# Designing a nanobody against a DUF2314 protein

Our target is a DUF2314 domain-containing protein from Agrilactobacillus, possibly a single domain of it.

Target sequence: MAYTLLNRTTLEKADHPSELQLATIDDKMTMVKLGFKAADGSLERMWVKVEAINGDQYRGKLINIPDRIEGLSEGDELNFTKDNIIAINNPQITYECKCADA

Starting nanobody, numbered sequentially along the chain: QVQLVESGGGLVQPRGSLRLSCAASGFTRGILAVSWYRQAPGKEREMVSTIFGHLGLTNYSDSVKGRFTISRDNAKNTVYLHMNSLKPEDTAVYYCNALSRDNGPWGQGTQVTVSS

Here is the predicted structure of the unmutated complex.
């Protein structure tokens, strides 16, 4: 396995989305940030365009070019859950504050 | 720092075409998505089109779908909006912005005027 996804509950609470923000996720315009932990323990935070939603399960396409994770490329599909989501962006929605992003 | 500059607007006849440019400079490795927005007099700014990543994943608002095309030239760090079949309702100032990083101040934009 080339990577695992970070669980957002391992982050400080100020650094991950609220339940209200999570509810805004759609499968049309939304991007979500996930943490990719490589086998050597290094962490790479990358964005995924959401393509499908089934309950708490999400599928999307990676839109970053990975620096460290071999076998992972921009455009690759991956599955994740809401617990993996550490940030959200939708260009049609005005978010109240983006200043806390890292 | 990413800086985006809009250009290519002008006066055009109905059913005409224009190509707008969104040129990026500065730290461009962090640009994940670029959106075009427009604002007509007396109306709120609205999203027109977005290009996600570098492989041509795109989406459009319903009002422009089928008439406008967004594209990206990665070598030039430039995103284009190709506008065809223009209507007077497309008259607006057009702005581009990079998503998911910095929502810095809007630029001056580029005026598109479609004569009636």
């Amino acid at each position: 396995m080339a990577y695992t996804l970070l669980n957002r509950t391992t982050l400080e609470k100020a650094d991950h989305p609220s339940e209200l923000q999570l509810a805004t996720i759609d499968d049309k315009m939304t991007m979500v940030k996930l943490g990719f932990k490589a086998a050597d323990g290094s962490l790479e935070r990358m964005w995924v365009k959401v393509e499908a939603i089934n309950g708490d399960q999400y599928r999307g396409k990676l839109i970053n070019i990975p620096d460290r994770i071999e076998g992972l490329s921009e455009g690759d599909e991956l599955n994740f859950t809401k617990d993996n989501i550490i940030a959200i962006n939708n260009p049609q929605i005005t978010y109240e504050c983006k200043c806390a992003d890292a | 720092q990413v800086q985006l500059v809009e250009s290519g607007g002008g006066l055009v006849q109905p059913r005409g075409s224009l190509r707008l440019s969104c040129a990026a400079s500065g730290f461009t490795r962090g640009i994940l998505a670029v959106s075009w927005y427009r604002q007509a007099p007396g109306k709120e700014r609205e999203m027109v089109s977005t290009i996600f990543g570098h492989l041509g994943l795109t989406n459009y608002s319903d009002s422009v779908k089928g008439r406008f095309t967004i594209s990206r030239d990665n070598a030039k760090n430039t995103v284009y909006l190709h506008m065809n079949s223009l209507k007077p309702e497309d008259t607006a100032v057009y702005y581009c912005n990079a998503l998911s990083r910095d929502n810095g101040p809007w630029g001056q934009g580029t005026q598109v005027t479609v004569s009636s």

Every structure and binding outcome here is computed, and none has been measured.

## 1. Thr50Ile

We begin in the binder's CDR2 with Thr50Ile, and predicted affinity is essentially unchanged. Threonine only grazes the target's Met29 and Pro91, while isoleucine packs against both. The closer hydrophobic fit brings no clear benefit, so the starting design remains our reference.

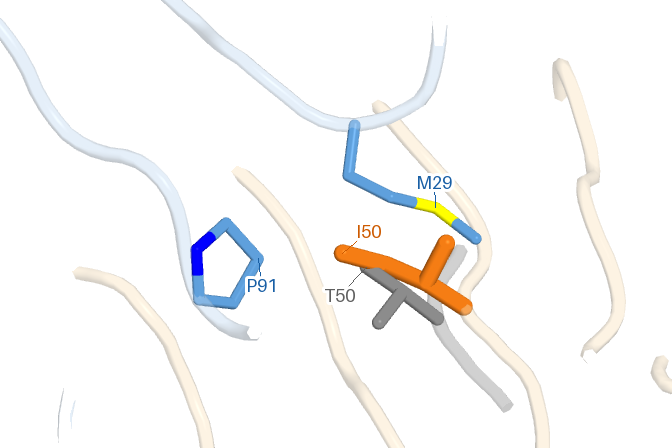
Thr50Ile beside Met29 and Pro91, with the old side chain gray, the new one orange and target residues blue. Only one of the repeated predictions is pictured each time, with dashes for its possible hydrogen bonds; the text counts only contacts that most of the models share.

## 2. Ser35Lys

In CDR1, Ser35Lys is predicted to destabilize the complex severely. The small serine just brushes the target's Pro91. With lysine, the binder cannot be placed reliably, so we can only suspect that a long, charged side chain does not fit here.

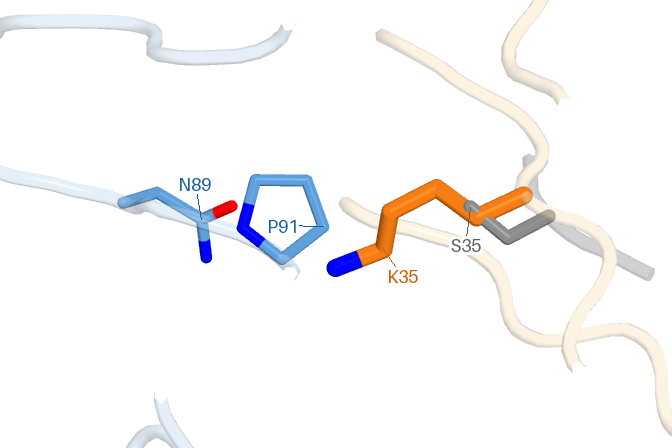
Ser35Lys with the target's Asn89 and Pro91.

## 3. Phe52Ile

Back in CDR2, Phe52Ile is expected to hurt. The phenylalanine ring lies against the target's Met29, Met31 and Lys49. Isoleucine keeps Lys49 and reaches Ile63 but lets go of both methionines. Their flexible, sulfur-bearing side chains pack well on aromatic rings, which probably explains the loss.

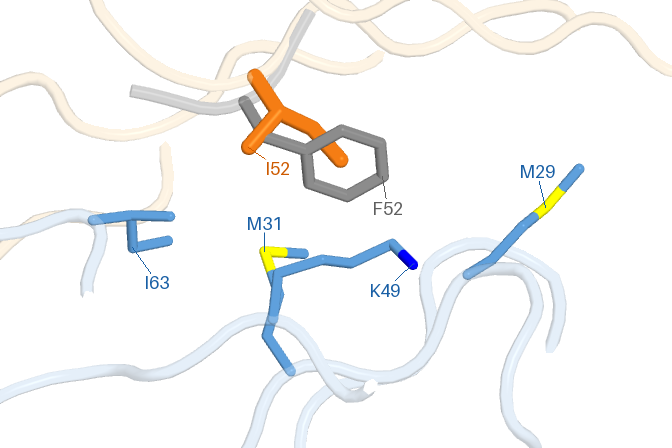
Phe52Ile with the target's Met29, Met31, Lys49 and Ile63.

## 4. Ser35Arg

The CDR1 mutation Ser35Arg ranks lower than the reference. Again, serine's light touch on the target's Pro91 gives way to an uncertain pose. Arginine and lysine are both long and positive, so we cannot separate size from charge.

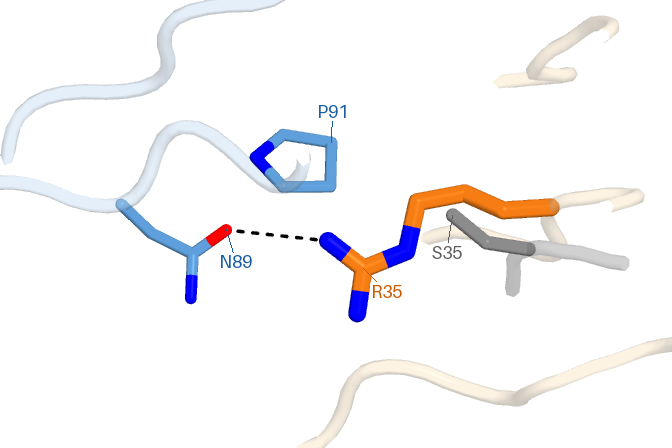
Ser35Arg with the target's Asn89 and Pro91.

## 5. Leu57Glu

Now take Leu57Glu in CDR2, for which predicted affinity is higher. Leucine simply rests against the target's Lys49, whereas glutamate forms a salt bridge with it. That attraction apparently outweighs the like charge of the target's nearby Glu51. This candidate becomes the reference.

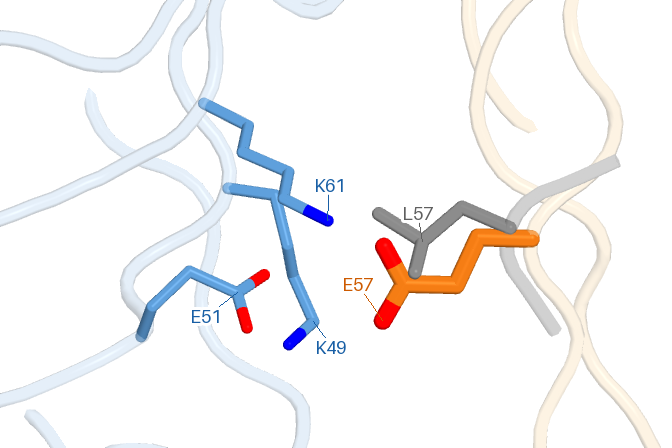
Leu57Glu with the target's Lys49, Glu51 and Lys61.

## 6. Leu99Phe

Moving to CDR3, Leu99Phe is predicted to stabilize the complex. Both side chains pack against the target's Met31, Trp47 and Asn89. With the partners unchanged, the likely explanation is that a broad aromatic ring covers this largely hydrophobic patch more fully. We carry Phe99 forward alongside Glu57.

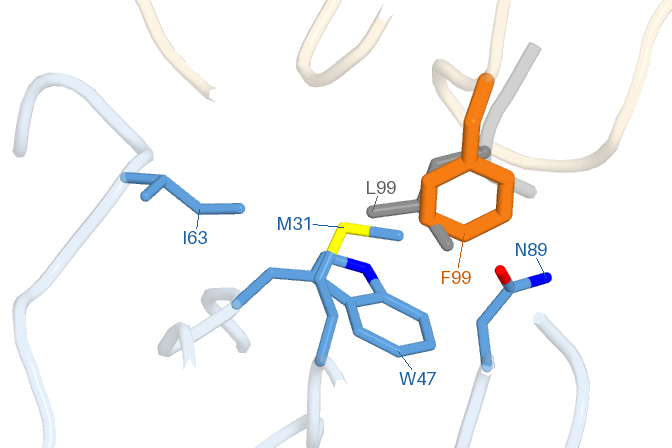
Leu99Phe with the target's Met31, Trp47, Ile63 and Asn89.

## 7. Gly53Met

Gly53Met, in CDR2, is predicted to be tolerated, without a gain. Glycine sits lightly against the target's Ile63 and Glu74, and methionine finds no lasting partner. The pose shifts: the binder's His54 loses its backbone hydrogen bond to Glu74, while its Leu55 settles against the target's Lys49, Lys61 and Ile63. These changes may offset each other, and we keep glycine.

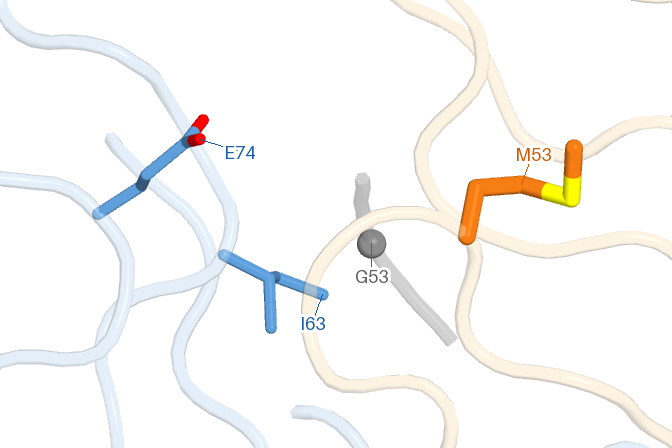
Gly53Met with the target's Ile63 and Glu74.

## 8. Phe99Lys

With Phe99Lys in CDR3, predicted affinity is much lower. Lysine abandons the ring's packing on the target's Met31 and Trp47 and hardly reaches Asn89. A flexible, charged side chain seems a poor match for this nonpolar surface.

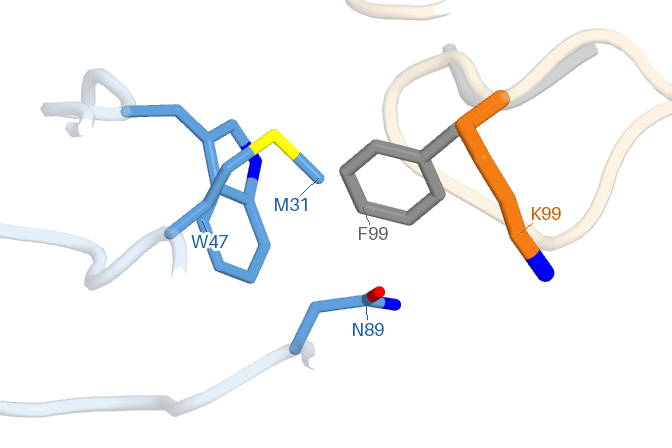
Phe99Lys with the target's Met31, Trp47 and Asn89.

## 9. Arg101Met

Further along CDR3, Arg101Met ranks about level with the reference. The arginine has no persistent target contact in this design, and methionine only skims the target's Asn64. Little is lost or gained, and arginine stays.

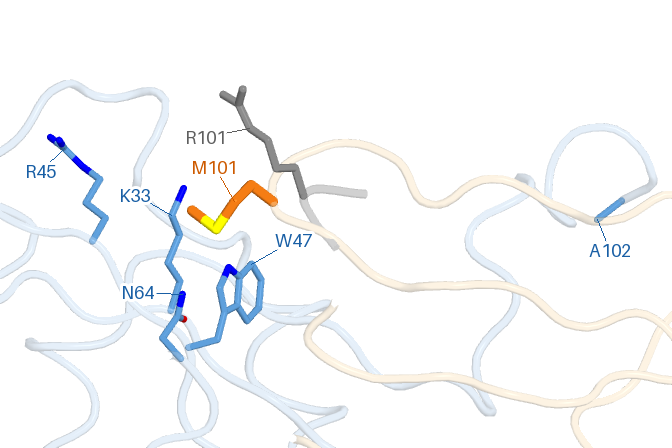
Arg101Met with nearby target residues, including Trp47 and Asn64.

## 10. Asn59Tyr

The CDR2 mutation Asn59Tyr is predicted to be damaging. Asparagine hydrogen-bonds to the backbone of the target's Lys28 and packs against that residue and Met29. Tyrosine retains only Met29. Its hydroxyl can donate a hydrogen bond, but presumably sits too far out to replace the short amide.

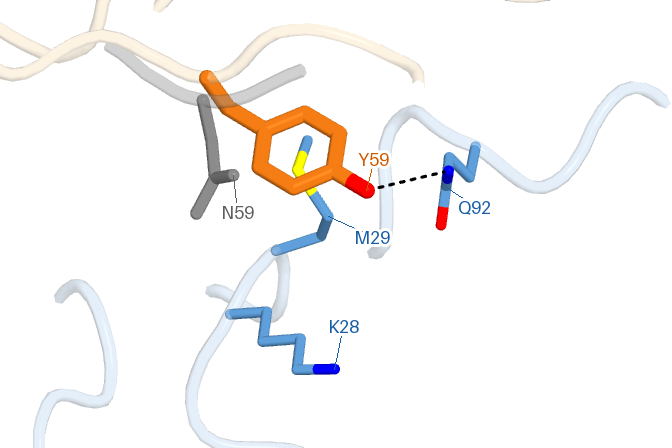
Asn59Tyr with the target's Lys28, Met29 and Gln92.

## 11. Gly104Met

Next comes Gly104Met in CDR3, which is expected to help. Glycine has no steady contact, and methionine merely grazes the target's Lys98 and Cys99. The larger changes are elsewhere. The binder's Arg29, in CDR1, now packs on the target's Ile65 and hydrogen-bonds to the backbone of its Pro66, while the binder's Arg101 forms a salt bridge with the target's Asp67.

The benefit may therefore be indirect, perhaps because replacing a flexible glycine changes how the loop sits. Met104 joins the reference.

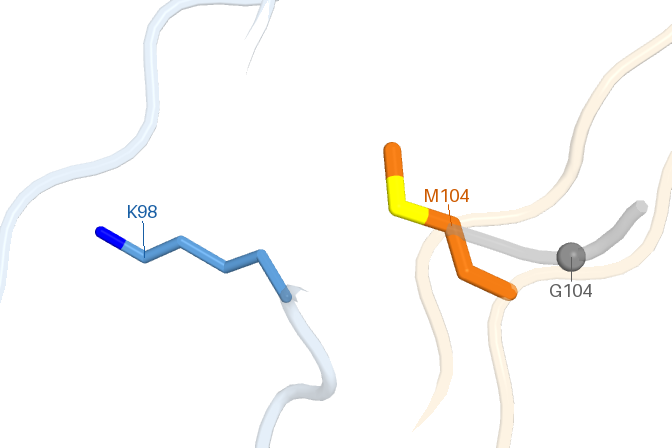
Gly104Met with the target's Lys98.

## 12. Asn59Asp

Asn59Asp, in CDR2, ranks lower. Aspartate still packs on the target's Met29, but the hydrogen bond to the Lys28 backbone disappears, as does the bond from the binder's Arg29 to the target's Pro66. Aspartate has nearly asparagine's shape but no side-chain donor. Together with the tyrosine result, this suggests a need for a precisely placed donor.

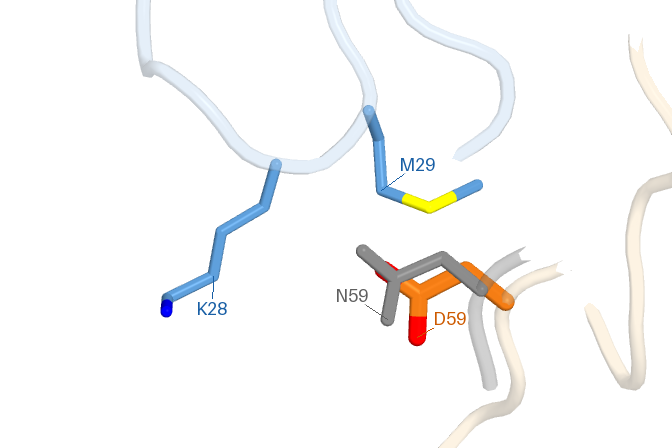
Asn59Asp with the target's Lys28 and Met29.

## 13. Met104Thr

For Met104Thr in CDR3, predicted affinity holds steady. Threonine gives up the faint contacts with the target's Lys98 and Cys99 at no evident cost. That fits the idea that replacing glycine matters more than methionine's own packing. The reference keeps Met104.

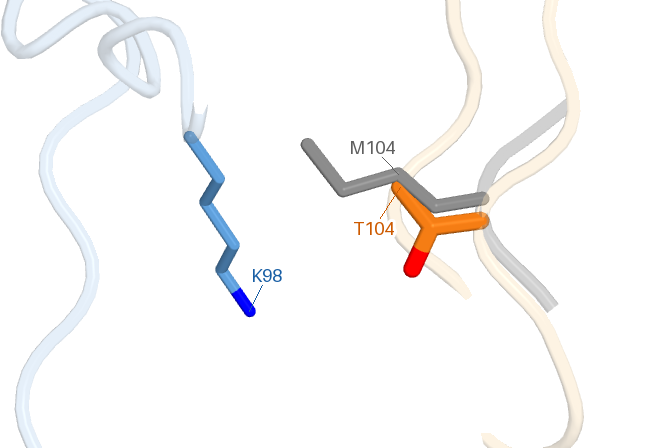
Met104Thr with the target's Lys98.

## 14. Gly53Asn

We return to CDR2 with Gly53Asn, which is predicted to destabilize the complex strongly. Glycine's slight contacts with the target's Ile63 and Glu74 go unreplaced. The binder's Leu55 moves onto the target's Lys49 and Lys61, and its Arg29 loses hold of the target's Ile65, Pro66 and Asp67. A side chain here may reposition the neighboring loops.

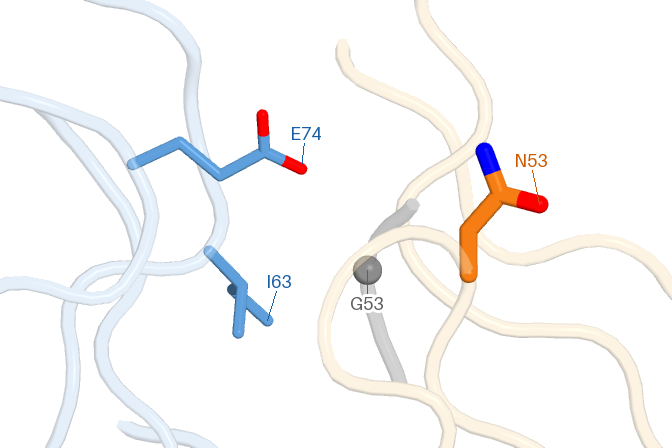
Gly53Asn with the target's Ile63 and Glu74.

## 15. Arg101Tyr

In CDR3, Arg101Tyr is expected to hurt. In the current reference, this arginine forms salt bridges with the target's Asp67 and Asp101, and pairs backbone to backbone with the latter. Neutral tyrosine only brushes the target's Asn64, and the binder's Arg29 slips off Ile65 and Pro66. Methionine was probably tolerated earlier because the arginine had no salt bridges to lose.

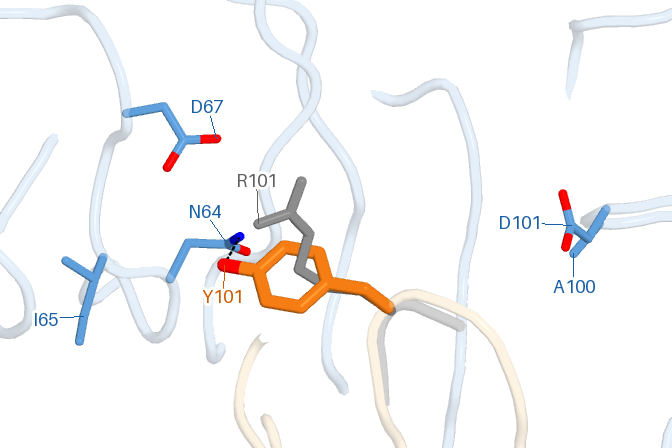
Arg101Tyr with the target's Asn64, Asp67 and Asp101.

## 16. Phe99Leu

Phe99Leu restores the original CDR3 residue, and predicted affinity is lower. Phenylalanine now spans the target's Met31, Trp47, Asn89 and Ala100, while leucine covers only Met31 and Trp47. The ring's wider reach appears to matter in this background too.

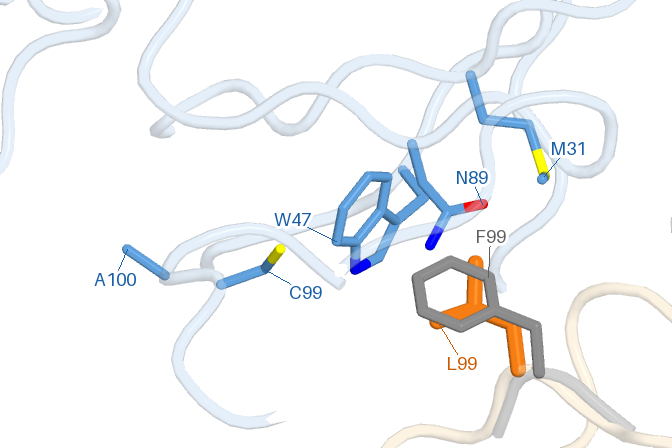
Phe99Leu with the target's Met31, Trp47, Asn89 and Ala100.

## 17. Gly53Ser

Gly53Ser in CDR2 ranks far lower. Serine loses glycine's light touch on the target's Ile63 and Glu74. The binder's Leu55 leaves Glu74 for Lys49 and Lys61, and its Arg29 loses the bonds to Pro66 and Asp67.

Bulk alone cannot explain this, since the larger methionine was tolerated. Glycine may permit a loop shape that supports the Arg29 contacts, which had not yet formed when methionine was tried.

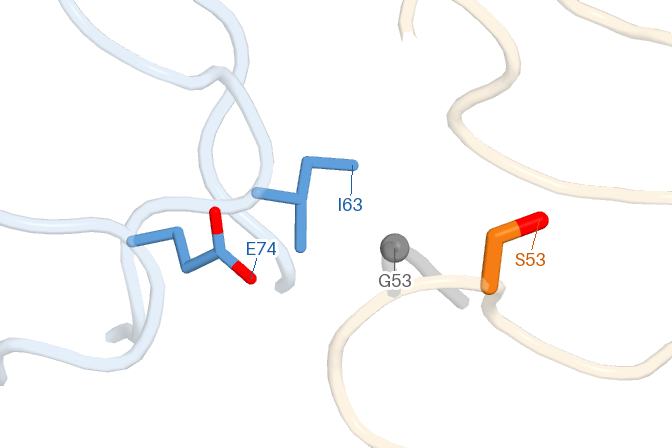
Gly53Ser with the target's Ile63 and Glu74.

## 18. His54Tyr

Next door, His54Tyr is predicted to be very damaging. Histidine packs on the target's Ile65 and Glu74, and hydrogen-bonds to Glu74 through both backbone and side chain. Tyrosine keeps the backbone bond and the Glu74 packing, but loses the side-chain bond and Ile65. The binder's Arg29 also loses its bond to the target's Pro66. The compact imidazole probably places a donor where the longer phenol cannot.

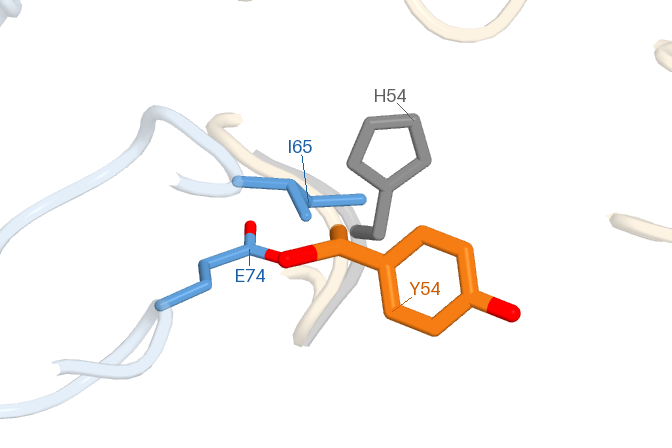
His54Tyr with the target's Ile65 and Glu74.

## 19. Phe52Tyr

Phe52Tyr, also in CDR2, is predicted to be tolerated, with no clear gain. The ring stays against the target's Met29, Met31 and Lys49, and the hydroxyl adds a hydrogen bond to the Met29 backbone. The cost of taking that hydroxyl out of water may cancel the benefit. We keep phenylalanine.

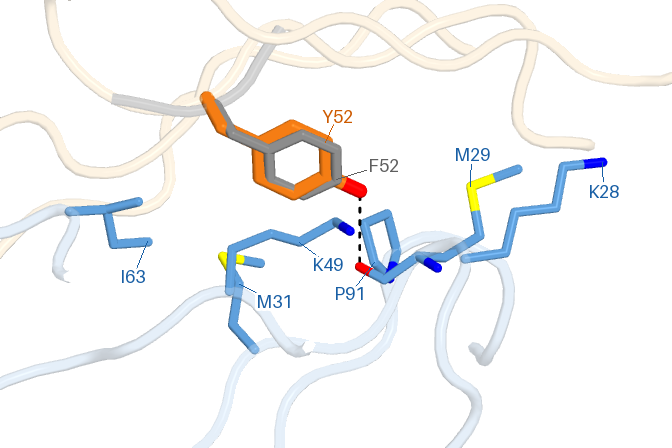
Phe52Tyr with the target's Lys28, Met29, Met31 and Lys49.

## What this target wants

The best design carries Leu57Glu, Leu99Phe and Gly104Met. Its predicted affinity is far higher than that of the start, and its interface is modelled with confidence.

Final sequence: QVQLVESGGGLVQPRGSLRLSCAASGFTRGILAVSWYRQAPGKEREMVSTIFGHLGETNYSDSVKGRFTISRDNAKNTVYLHMNSLKPEDTAVYYCNAFSRDNMPWGQGTQVTVSS

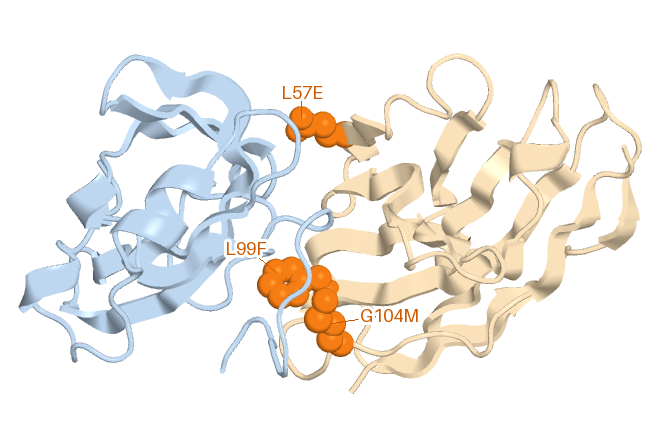
The whole final complex, with the target pale blue, the binder pale orange and the side chains that differ from the start as orange spheres.

The predictions favor aromatic rings on the target's hydrophobic patch: phenylalanine or tyrosine at binder position 52 against Met29 and Met31, and phenylalanine at 99 against Met31 and Trp47.

Around that patch, they favor matched charges and well-placed donors. The binder's Glu57 pairs with the target's Lys49, and its Arg101 with the target's Asp67 and Asp101. Its His54 bonds to Glu74, and its Asn59 to the Lys28 backbone. The binder's Arg29, though never mutated, loses contacts in several lower-ranking candidates and looks worth preserving. At binder position 104, methionine and threonine serve about equally, while glycine is the safest choice at 53.

The predictions argue against long, positive side chains at binder position 35, aliphatic replacements for either ring, a lysine at 99, and substitutions that break the polar contacts at 54, 59 or 101.